Variants of an antibody Fv against enamine/imine deaminase

The target is enamine/imine deaminase from Pseudomonadota: MQSIQSNLAPSAIGTYSQAIRCGNTVYLSGQIPLDPETMQLCSDEIRMQINQVFDNLAAVCEAAGGSLANLVKLTVYLTDLNHFPLVNEAMARYFAEPYPARAAIGVSALPRGAQVEIEGIMVLPANE

The starting Fv, numbered sequentially along each chain: VH: QVQLQESGPGLVKPSQTLSLTCSFSGFSLSTEAVYVGWIRQPSGKGLEWLAYINIVDYKFYNPSLKSRLTISKDTSKNQVSLKITSVTAADTAVYFCARERSQRLDYWGQGTLVTVSS VL: DIQMTQSTSSLSASVGDRVTITCRASQRISRLLAWYQQKPGKAVKLLIYYASTLKSGVPSRFSGSGSGTDYTLTISSLQQEDFATYFCQQVDSEVWTFGQGTKLEIK

In silico complex, binder last:
Amino acid sequence: MQSIQSNLAPSAIGTYSQAIRCGNTVYLSGQIPLDPETMQLCSDEIRMQINQVFDNLAAVCEAAGGSLANLVKLTVYLTDLNHFPLVNEAMARYFAEPYPARAAIGVSALPRGAQVEIEGIMVLPANE
Amino acid sequence: QVQLQESGPGLVKPSQTLSLTCSFSGFSLSTEAVYVGWIRQPSGKGLEWLAYINIVDYKFYNPSLKSRLTISKDTSKNQVSLKITSVTAADTAVYFCARERSQRLDYWGQGTLVTVSS
Amino acid sequence: DIQMTQSTSSLSASVGDRVTITCRASQRISRLLAWYQQKPGKAVKLLIYYASTLKSGVPSRFSGSGSGTDYTLTISSLQQEDFATYFCQQVDSEVWTFGQGTKLEIK
């Protein structure tokens, strides 16, 4: 079991890792839209928040030896499910086909007053 | 250390195609969720955005210039290229490439002057 | 398109002065605005993003503020190296639009 860490994503400040690799599978912690330089929410605007979450996930994927293209599963948490079409719009700019499997779930609150959190599972090629 | 550098022809005759290359280091368009875009500045004037491209080959062009613009990337060489067809004197400018991450242009090249003159 | 207007094209000031540069958007942009510094022959530098967040490594004498359509960049005590052209950019849309710039000149 190997921890994954990137300086281009928000630092882990608690009892969690940015991601954990077991074999060829990488389990990514949920990302909220923290700016990795300031460790504060990047914006109160939902489109900025969605973009920052995907930027943070991409940084962790790169540190794991891959990219967003290796994500096979995402779970999207939104405080307002009416924002789900905005996640679709952003994903068209972050992913090419085939898209990762996905769930979207409405929640009452997220850490730090975030409007979106996304976690994922990454699978890397077996030929290491 | 992120760096971008533009290269271009310096002088181009009217009606020809202008080709520009942005070479960059310290990041990769094969793994990082960033955009590389082109911006130009005619002498004594403001900045005009031209086009950008990202890791998944998503491209977006300034609508007023779209018919004349082609952006492409070569991820193995860490390069982004821009072509502008049918140039006129109005295309004389300093051309910049810049990286966008998290909705801000955090790194720019120094710019390269292109003059369109017969 | 969202138009960005910097009403002052040039501004004269002395070292030590407090300088304010303004930028107005043609519609509300929800603080999705960045400020850049341009010096001849040099790469453009990002100073401030999200209207008020200072880029790492930028001196604390630079600050940004504003909301809705009206935004400002402030330099609290002008230094010799701050004489440059400053421009704003909206980031609320896929089209990147910039203000025309404000040149800050030594008095």
């Amino acid at each position: 079991m190997q921890s994954i860490q990137s300086n281009l994503a928000p630092s882990a400040i608690g009892t969690y890792s940015q991601a954990i690799r077991c074999g060829n599978t990488v389990y990514l912690s949920g990302q909220i839209p923290l700016d990795p330089e300031t460790m504060q929410l990047c914006s109160d605007e939902i489109r900025m928040q969605i973009n920052q979450v995907f930027d943070n996930l991409a940084a962790v994927c790169e540190a794991a030896g891959g990219s967003l293209a290796n994500l096979v599963k995402l779970t999207v948490y939104l405080t307002d499910l009416n924002h789900f079409p905005l996640v679709n719009e952003a994903m068209a700019r972050y992913f090419a086909e085939p898209y990762p499997a996905r769930a979207a779930i409405g929640v009452s609150a997220l850490p730090r007053g975030a409007q979106v959190e996304i976690e994922g599972i990454m699978v890397l090629p077996a030929n290491e | 250390q992120v760096q971008l550098q533009e290269s271009g022809p310096g002088l181009v005759k009217p009606s020809q195609t202008l080709s520009l290359t942005c070479s960059f280091s310290g990041f990769s368009l094969s793994t990082e969720a960033v955009y590389v875009g082109w911006i130009r500045q005619p002498s004594g004037k403001g900045l005009e955005w031209l086009a950008y491209i990202n890791i998944v080959d998503y491209k977006f062009y300034n609508p007023s210039l779209k018919s004349r613009l082609t952006i492409s990337k070569d991820t193995s060489k860490n390069q982004v290229s821009l072509k502008i067809t049918s140039v006129t004197a109005a295309d004389t400018a300093v051309y910049f490439c810049a990286r966008e991450r998290s909705q801000r242009l955090d790194y720019w090249g120094q710019g390269t002057l292109v003059t369109v003159s017969s | 398109d969202i138009q960005m207007t910097q009403s002052t094209s040039s501004l004269s000031a002395s070292v030590g002065d407090r300088v304010t540069i303004t930028c107005r958007a043609s519609q509300r942009i929800s603080r999705l605005l960045a400020w850049y510094q341009q010096k001849p022959g040099k790469a453009v530098k990002l100073l401030i993003y999200y209207a008020s967040t200072l880029k790492s490594g930028v001196p604390s004498r630079f600050s940004g503020s504003g909301s809705g359509t009206d935004y400002t960049l402030t330099i609290s005590s002008l230094q010799q190296e701050d004489f440059a052209t400053y421009f704003c950019q909206q980031v609320d849309s896929e089209v990147w639009t910039f203000g025309q710039g404000t040149k800050l000149e030594i008095k």

Every binding outcome here is a computed judgment of a predicted structure, and neither structures nor outcomes are measured.

The first variant takes the starting Fv as its template and carries heavy-chain R104->K + light-chain Y50->K. R104 forms a salt bridge with target D35, while Y50 lies against target C42 and S43 and hydrogen-bonds to D44. Introduced into this binder, the pair is a large setback for predicted binding. No reliable binding arrangement emerges. Losing the aromatic ring may be costly, but this variant cannot separate the two edits.

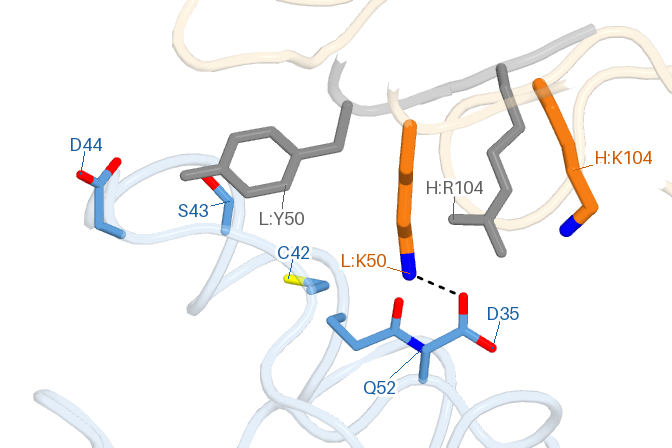
Light-chain Y50->K + heavy-chain R104->K near target D35, C42, S43 and D44, with old side chains gray, new ones orange and target residues blue. Throughout, dashed lines are the polar contacts of just the one model drawn; some don't hold up in repeat predictions, and the text doesn't count them.

Heavy-chain F60->E changes a CDR-H2 residue with no consistent target contact. The edit seems to help predicted binding, and this variant becomes the template. E60 makes no lasting contact either, so the contacts do not explain the gain.

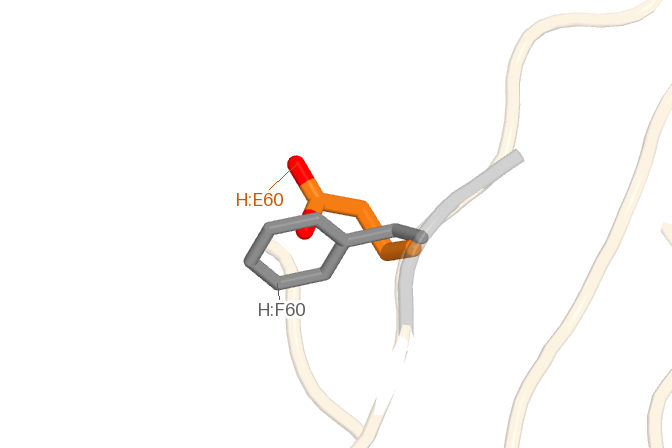
Heavy-chain F60->E, with no target residue near enough to draw.

Light-chain D92->R reverses a CDR-L3 charge that pairs with target R47 and sits near target E45. The modelled interaction loses a great deal of strength against the template. The Fv can no longer be placed with confidence. Arginine probably turns the attraction to R47 into repulsion, outweighing any benefit from E45.

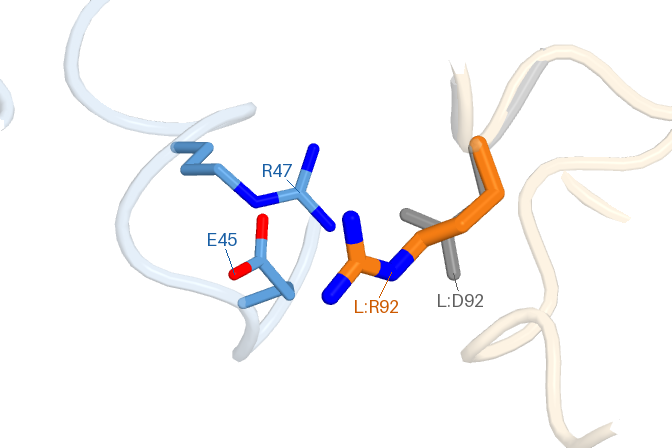
Light-chain D92->R, overlaid on the template's pose, with target E45 and R47.

Heavy-chain N54->D + light-chain D92->N alters two polar contacts: the hydrogen bond from N54 in CDR-H2 to the backbone of target R93, and the salt bridge from D92 to target R47. The predicted interaction suffers badly, and the model settles on no dependable arrangement. Aspartate lacks asparagine's hydrogen-bond donor and asparagine lacks aspartate's charge, so either edit could be responsible.

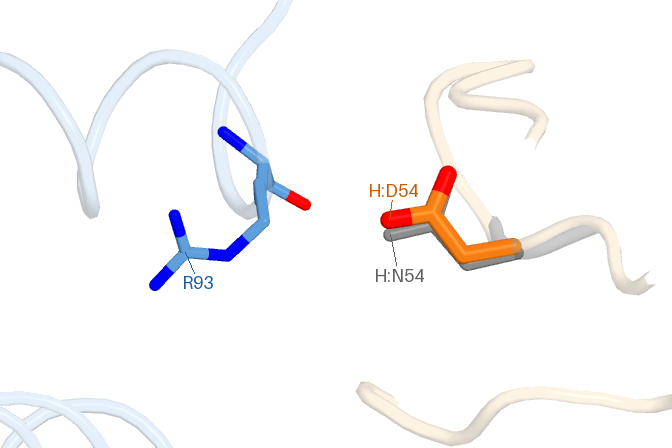
Heavy-chain N54->D, overlaid on the template's pose, with target R93.

Light-chain S56->N enlarges a CDR-L2 residue that only grazes target E37. Predicted binding resembles that of the template, so serine stays. Asparagine makes the same marginal contact, which probably contributes little.

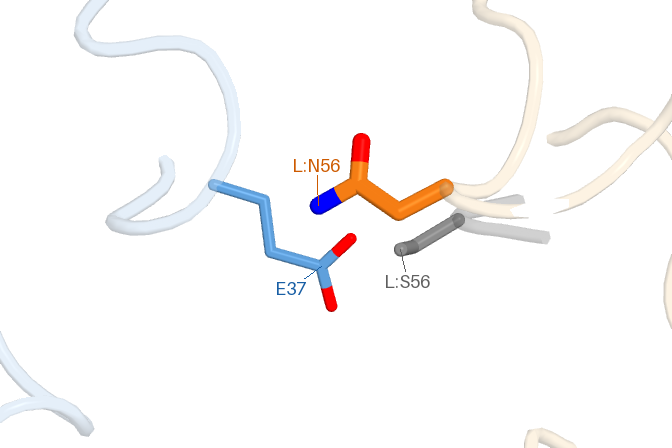
Light-chain S56->N beside target E37.

Heavy-chain I55->Q + light-chain V91->Y changes a CDR-H2 residue with no stable contact and a CDR-L3 residue that brushes target M48. In this variant, the binder's computed hold on the target is much stronger, and both edits enter the template. Q55 just reaches target R93 and Y94, and Y91 still only brushes M48. Elsewhere, heavy-chain T31 settles against target S67, and light-chain Y49 and Y50 against target D35 and S43, respectively. Y49 gives up a hydrogen bond to target E37, Y50 leaves D35, and light-chain D92 is no longer close to the like charge of target E45. The gain may come from this wider adjustment, and neither edit can be credited alone.

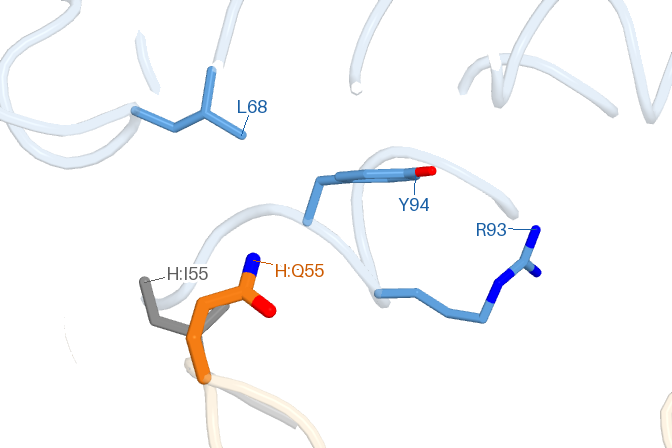
Heavy-chain I55->Q with target L68, R93 and Y94.

Heavy-chain D106->N neutralizes a CDR-H3 residue that has no regular contact with the target. The edit is an improvement for predicted binding and is carried forward. N106 also stays off the target, but heavy-chain R101 gains a salt bridge with target E62. Removing a negative charge from the loop may free that arginine to reach across.

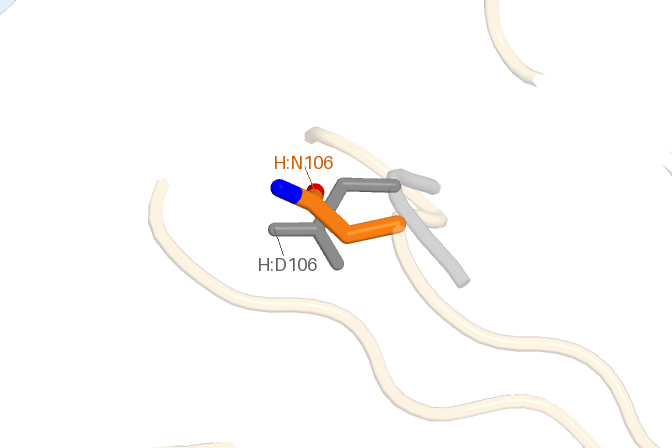
Heavy-chain D106->N, with no target residue within drawing range.

Heavy-chain N54->W puts a large aromatic group in place of the amide that bonds to the backbone of target R93. The edit seems to hurt predicted binding severely. Tryptophan keeps a hydrogen bond to that backbone and adds packing against target R93 and Y94, so the contacts alone do not explain the loss. The ring may be too bulky for the loop to sit comfortably.

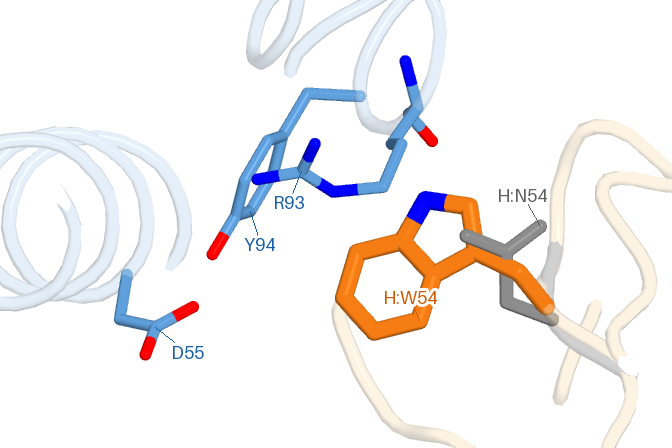
Heavy-chain N54->W with target D55, R93 and Y94.

Heavy-chain A33->V changes a CDR-H1 residue that rests on target Y94 and bonds through its backbone to target E62. The modelled interaction loses much of its strength against the template. Valine touches target A58, L68 and Y94, but the E62 bond disappears, as does one from heavy-chain S102 to target D55. The branched side chain likely props the loop away from a close fit.

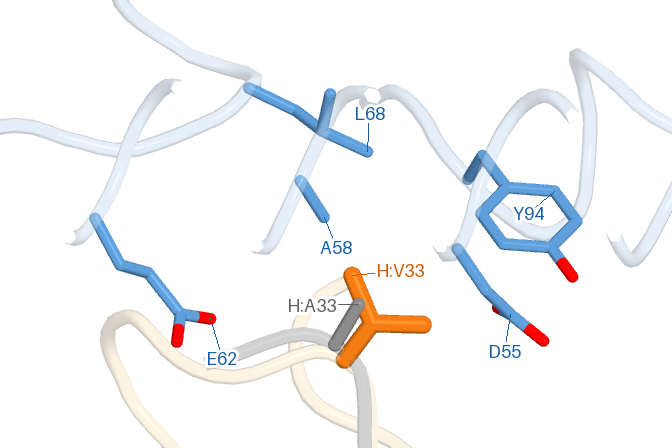
Heavy-chain A33->V among target D55, A58, E62, L68 and Y94.

Light-chain S56->T modifies a serine whose backbone now hydrogen-bonds to target E37. The predicted interaction is essentially unaffected, and the template stands. Threonine keeps that bond and adds one from its side chain, which may do little more than replace a bond to water.

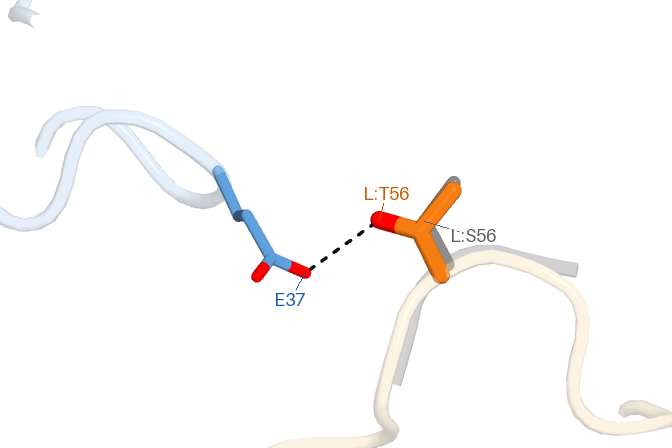
Light-chain S56->T beside target E37.

Heavy-chain T31->I + light-chain L32->K edits CDR-H1 where it meets target S67 and CDR-L1 where it meets target M48. Predicted binding trails far behind that of the template. Both contacts persist, and K32 forms a salt bridge with target E45 while approaching the positive target R47. Repulsion, or a charge placed against methionine, could explain the loss, although I31 may share the blame.

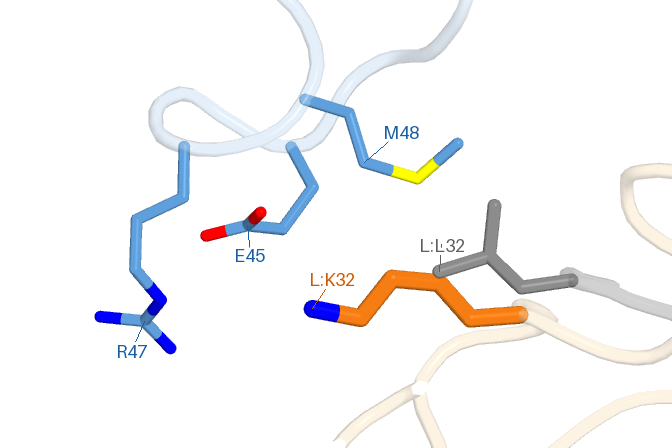
Light-chain L32->K with target E45, R47 and M48.

Heavy-chain V56->I + heavy-chain Q103->S changes a CDR-H2 residue lying along target R93 through A96 and a CDR-H3 residue resting on target M48. The binder's computed hold is about unchanged, and neither edit is kept. Isoleucine covers the same stretch. Serine hardly reaches M48, but light-chain Y91 now packs there, possibly compensating.

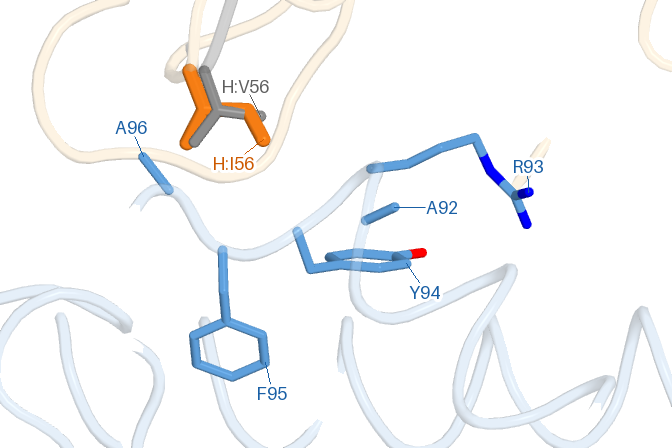
Heavy-chain V56->I along target A92 through A96.

Heavy-chain V56->M replaces the same valine, against target R93 through A96, with a longer, flexible side chain. Introduced into this binder, it is a setback for predicted binding. Methionine loses the R93 contact, and heavy-chain S102 loses its hydrogen bond to target D55. A compact, branched side chain probably fits this surface better.

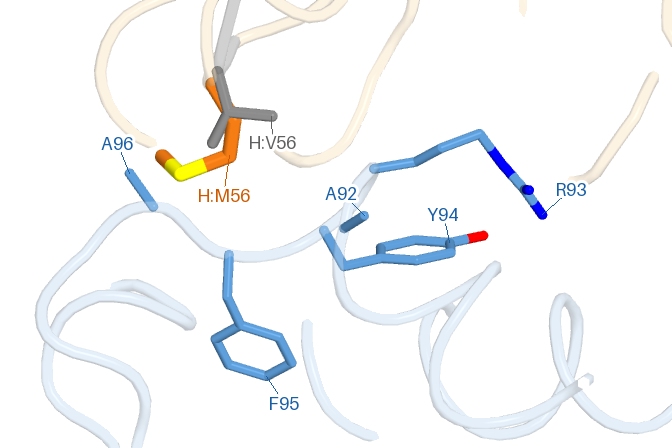
Heavy-chain V56->M along target A92 through A96.

Heavy-chain R104->K, now alone, changes the CDR-H3 salt-bridge partner of target D35. The edit seems to help predicted binding and joins the template. Lysine pairs with both target D35 and E37, the likely source of the gain, while heavy-chain S102 trades its hydrogen bond to target D55 for packing. This points to light-chain Y50->K as the problem in the first variant, though the template has since changed.

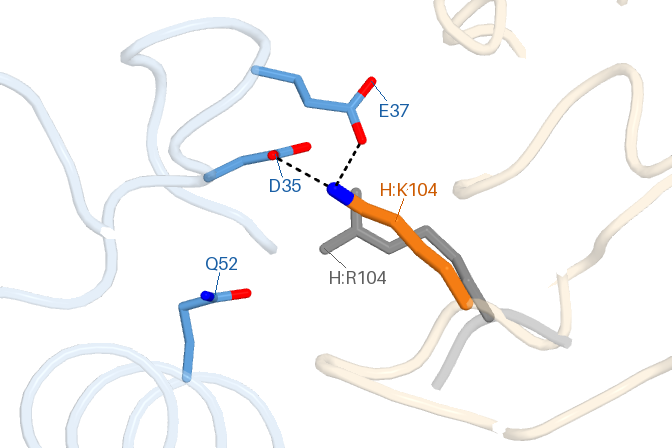
Heavy-chain R104->K with target D35, E37 and Q52.

Heavy-chain E32->K + heavy-chain R101->E swaps the charges around target E62, which E32 in CDR-H1 touches despite their like charge and R101 in CDR-H3 holds in a salt bridge. The modelled interaction loses considerable strength against the template. K32 takes over the salt bridge, but E101 finds no partner. Heavy-chain A33, S102 and K104 also lose contacts with target E62, D55 and D35, respectively. Moving the positive charge appears to unsettle both loops.

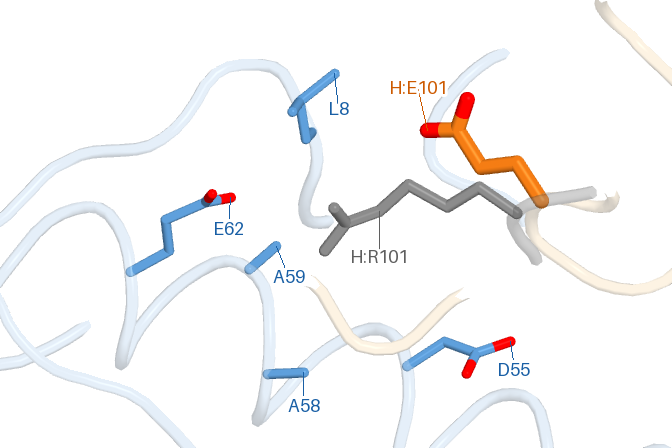
Heavy-chain R101->E with target D55, A58, A59 and E62.

Heavy-chain N54->H places an imidazole ring at the position bonded to the backbone of target R93. The predicted interaction suffers greatly. Histidine retains the bond and touches target Y94, but heavy-chain T31 and V56 lose target S67 and A96, respectively, and heavy-chain S102 switches from packing to a backbone bond with target D55. As with tryptophan, a ring here seems to disturb the fit.

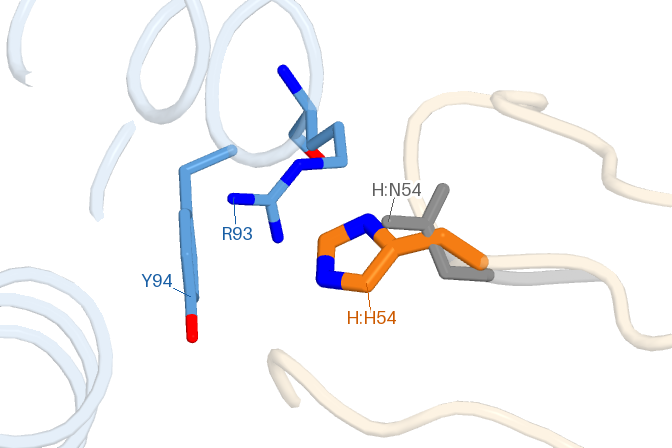
Heavy-chain N54->H with target R93 and Y94.

Heavy-chain E32->Y removes the negative charge that lies against target E62. In this variant, the binder's predicted hold is weaker, so glutamate stays. Tyrosine still touches E62, and heavy-chain R101 and S102 gain hydrogen bonds to target D55, with S102 giving up its packing there. These changes offer no clear reason for the loss.

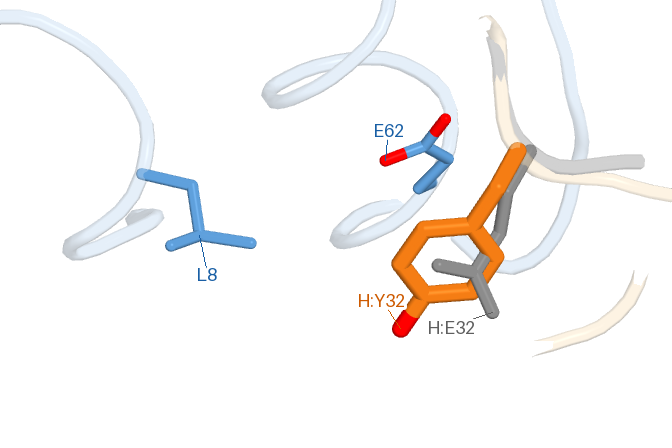
Heavy-chain E32->Y with target L8 and E62.

The best design of the series carries heavy-chain I55->Q + F60->E + R104->K + D106->N and light-chain V91->Y. It has a confidently modelled interface and is predicted to bind far better than the starting Fv.

Its sequence: VH: QVQLQESGPGLVKPSQTLSLTCSFSGFSLSTEAVYVGWIRQPSGKGLEWLAYINQVDYKEYNPSLKSRLTISKDTSKNQVSLKITSVTAADTAVYFCARERSQKLNYWGQGTLVTVSS VL: DIQMTQSTSSLSASVGDRVTITCRASQRISRLLAWYQQKPGKAVKLLIYYASTLKSGVPSRFSGSGSGTDYTLTISSLQQEDFATYFCQQYDSEVWTFGQGTKLEIK

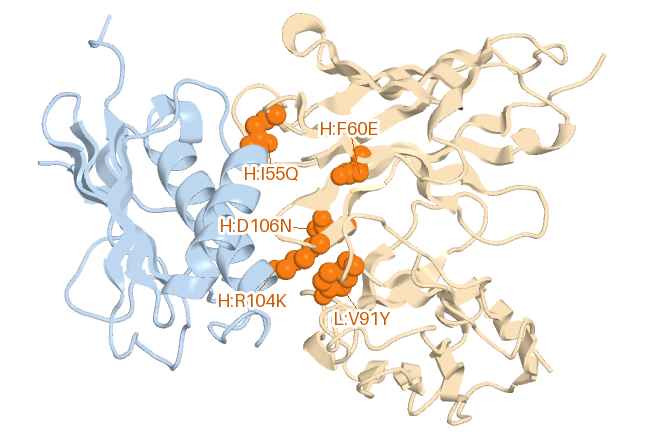
The whole final complex, with the target pale blue, the binder pale orange and side chains that differ from the start as orange spheres.

The predictions favor a binder that meets this target's charges at particular positions: lysine at heavy-chain 104 for target D35 and E37, light-chain K55 also for E37, arginine at heavy-chain 101 for target E62, and aspartate at light-chain 92 for target R47. Along target R93 through A96, they favor compact heavy-chain residues, with alanine at 33, asparagine at 54 and valine or perhaps isoleucine at 56, alongside Y58. Light-chain Y49 and Y50 supply aromatic packing on target D35, C42 and S43, and uncharged light-chain L32 and heavy-chain Q103 cover target M48. Positions with little direct contact also count, with heavy-chain E60, heavy-chain N106 and the pairing of heavy-chain Q55 with light-chain Y91 all preferred.

The predictions argue against rings at heavy-chain 54, added bulk at heavy-chain 33, methionine at heavy-chain 56 and a positive charge at light-chain 92. Lysine at light-chain 32 or 50 is also suspect, though each appears only in a paired edit. They favor keeping heavy-chain E32 despite its like-charged neighbor, and they give no reason to pursue extra contacts at the expense of the surrounding fit.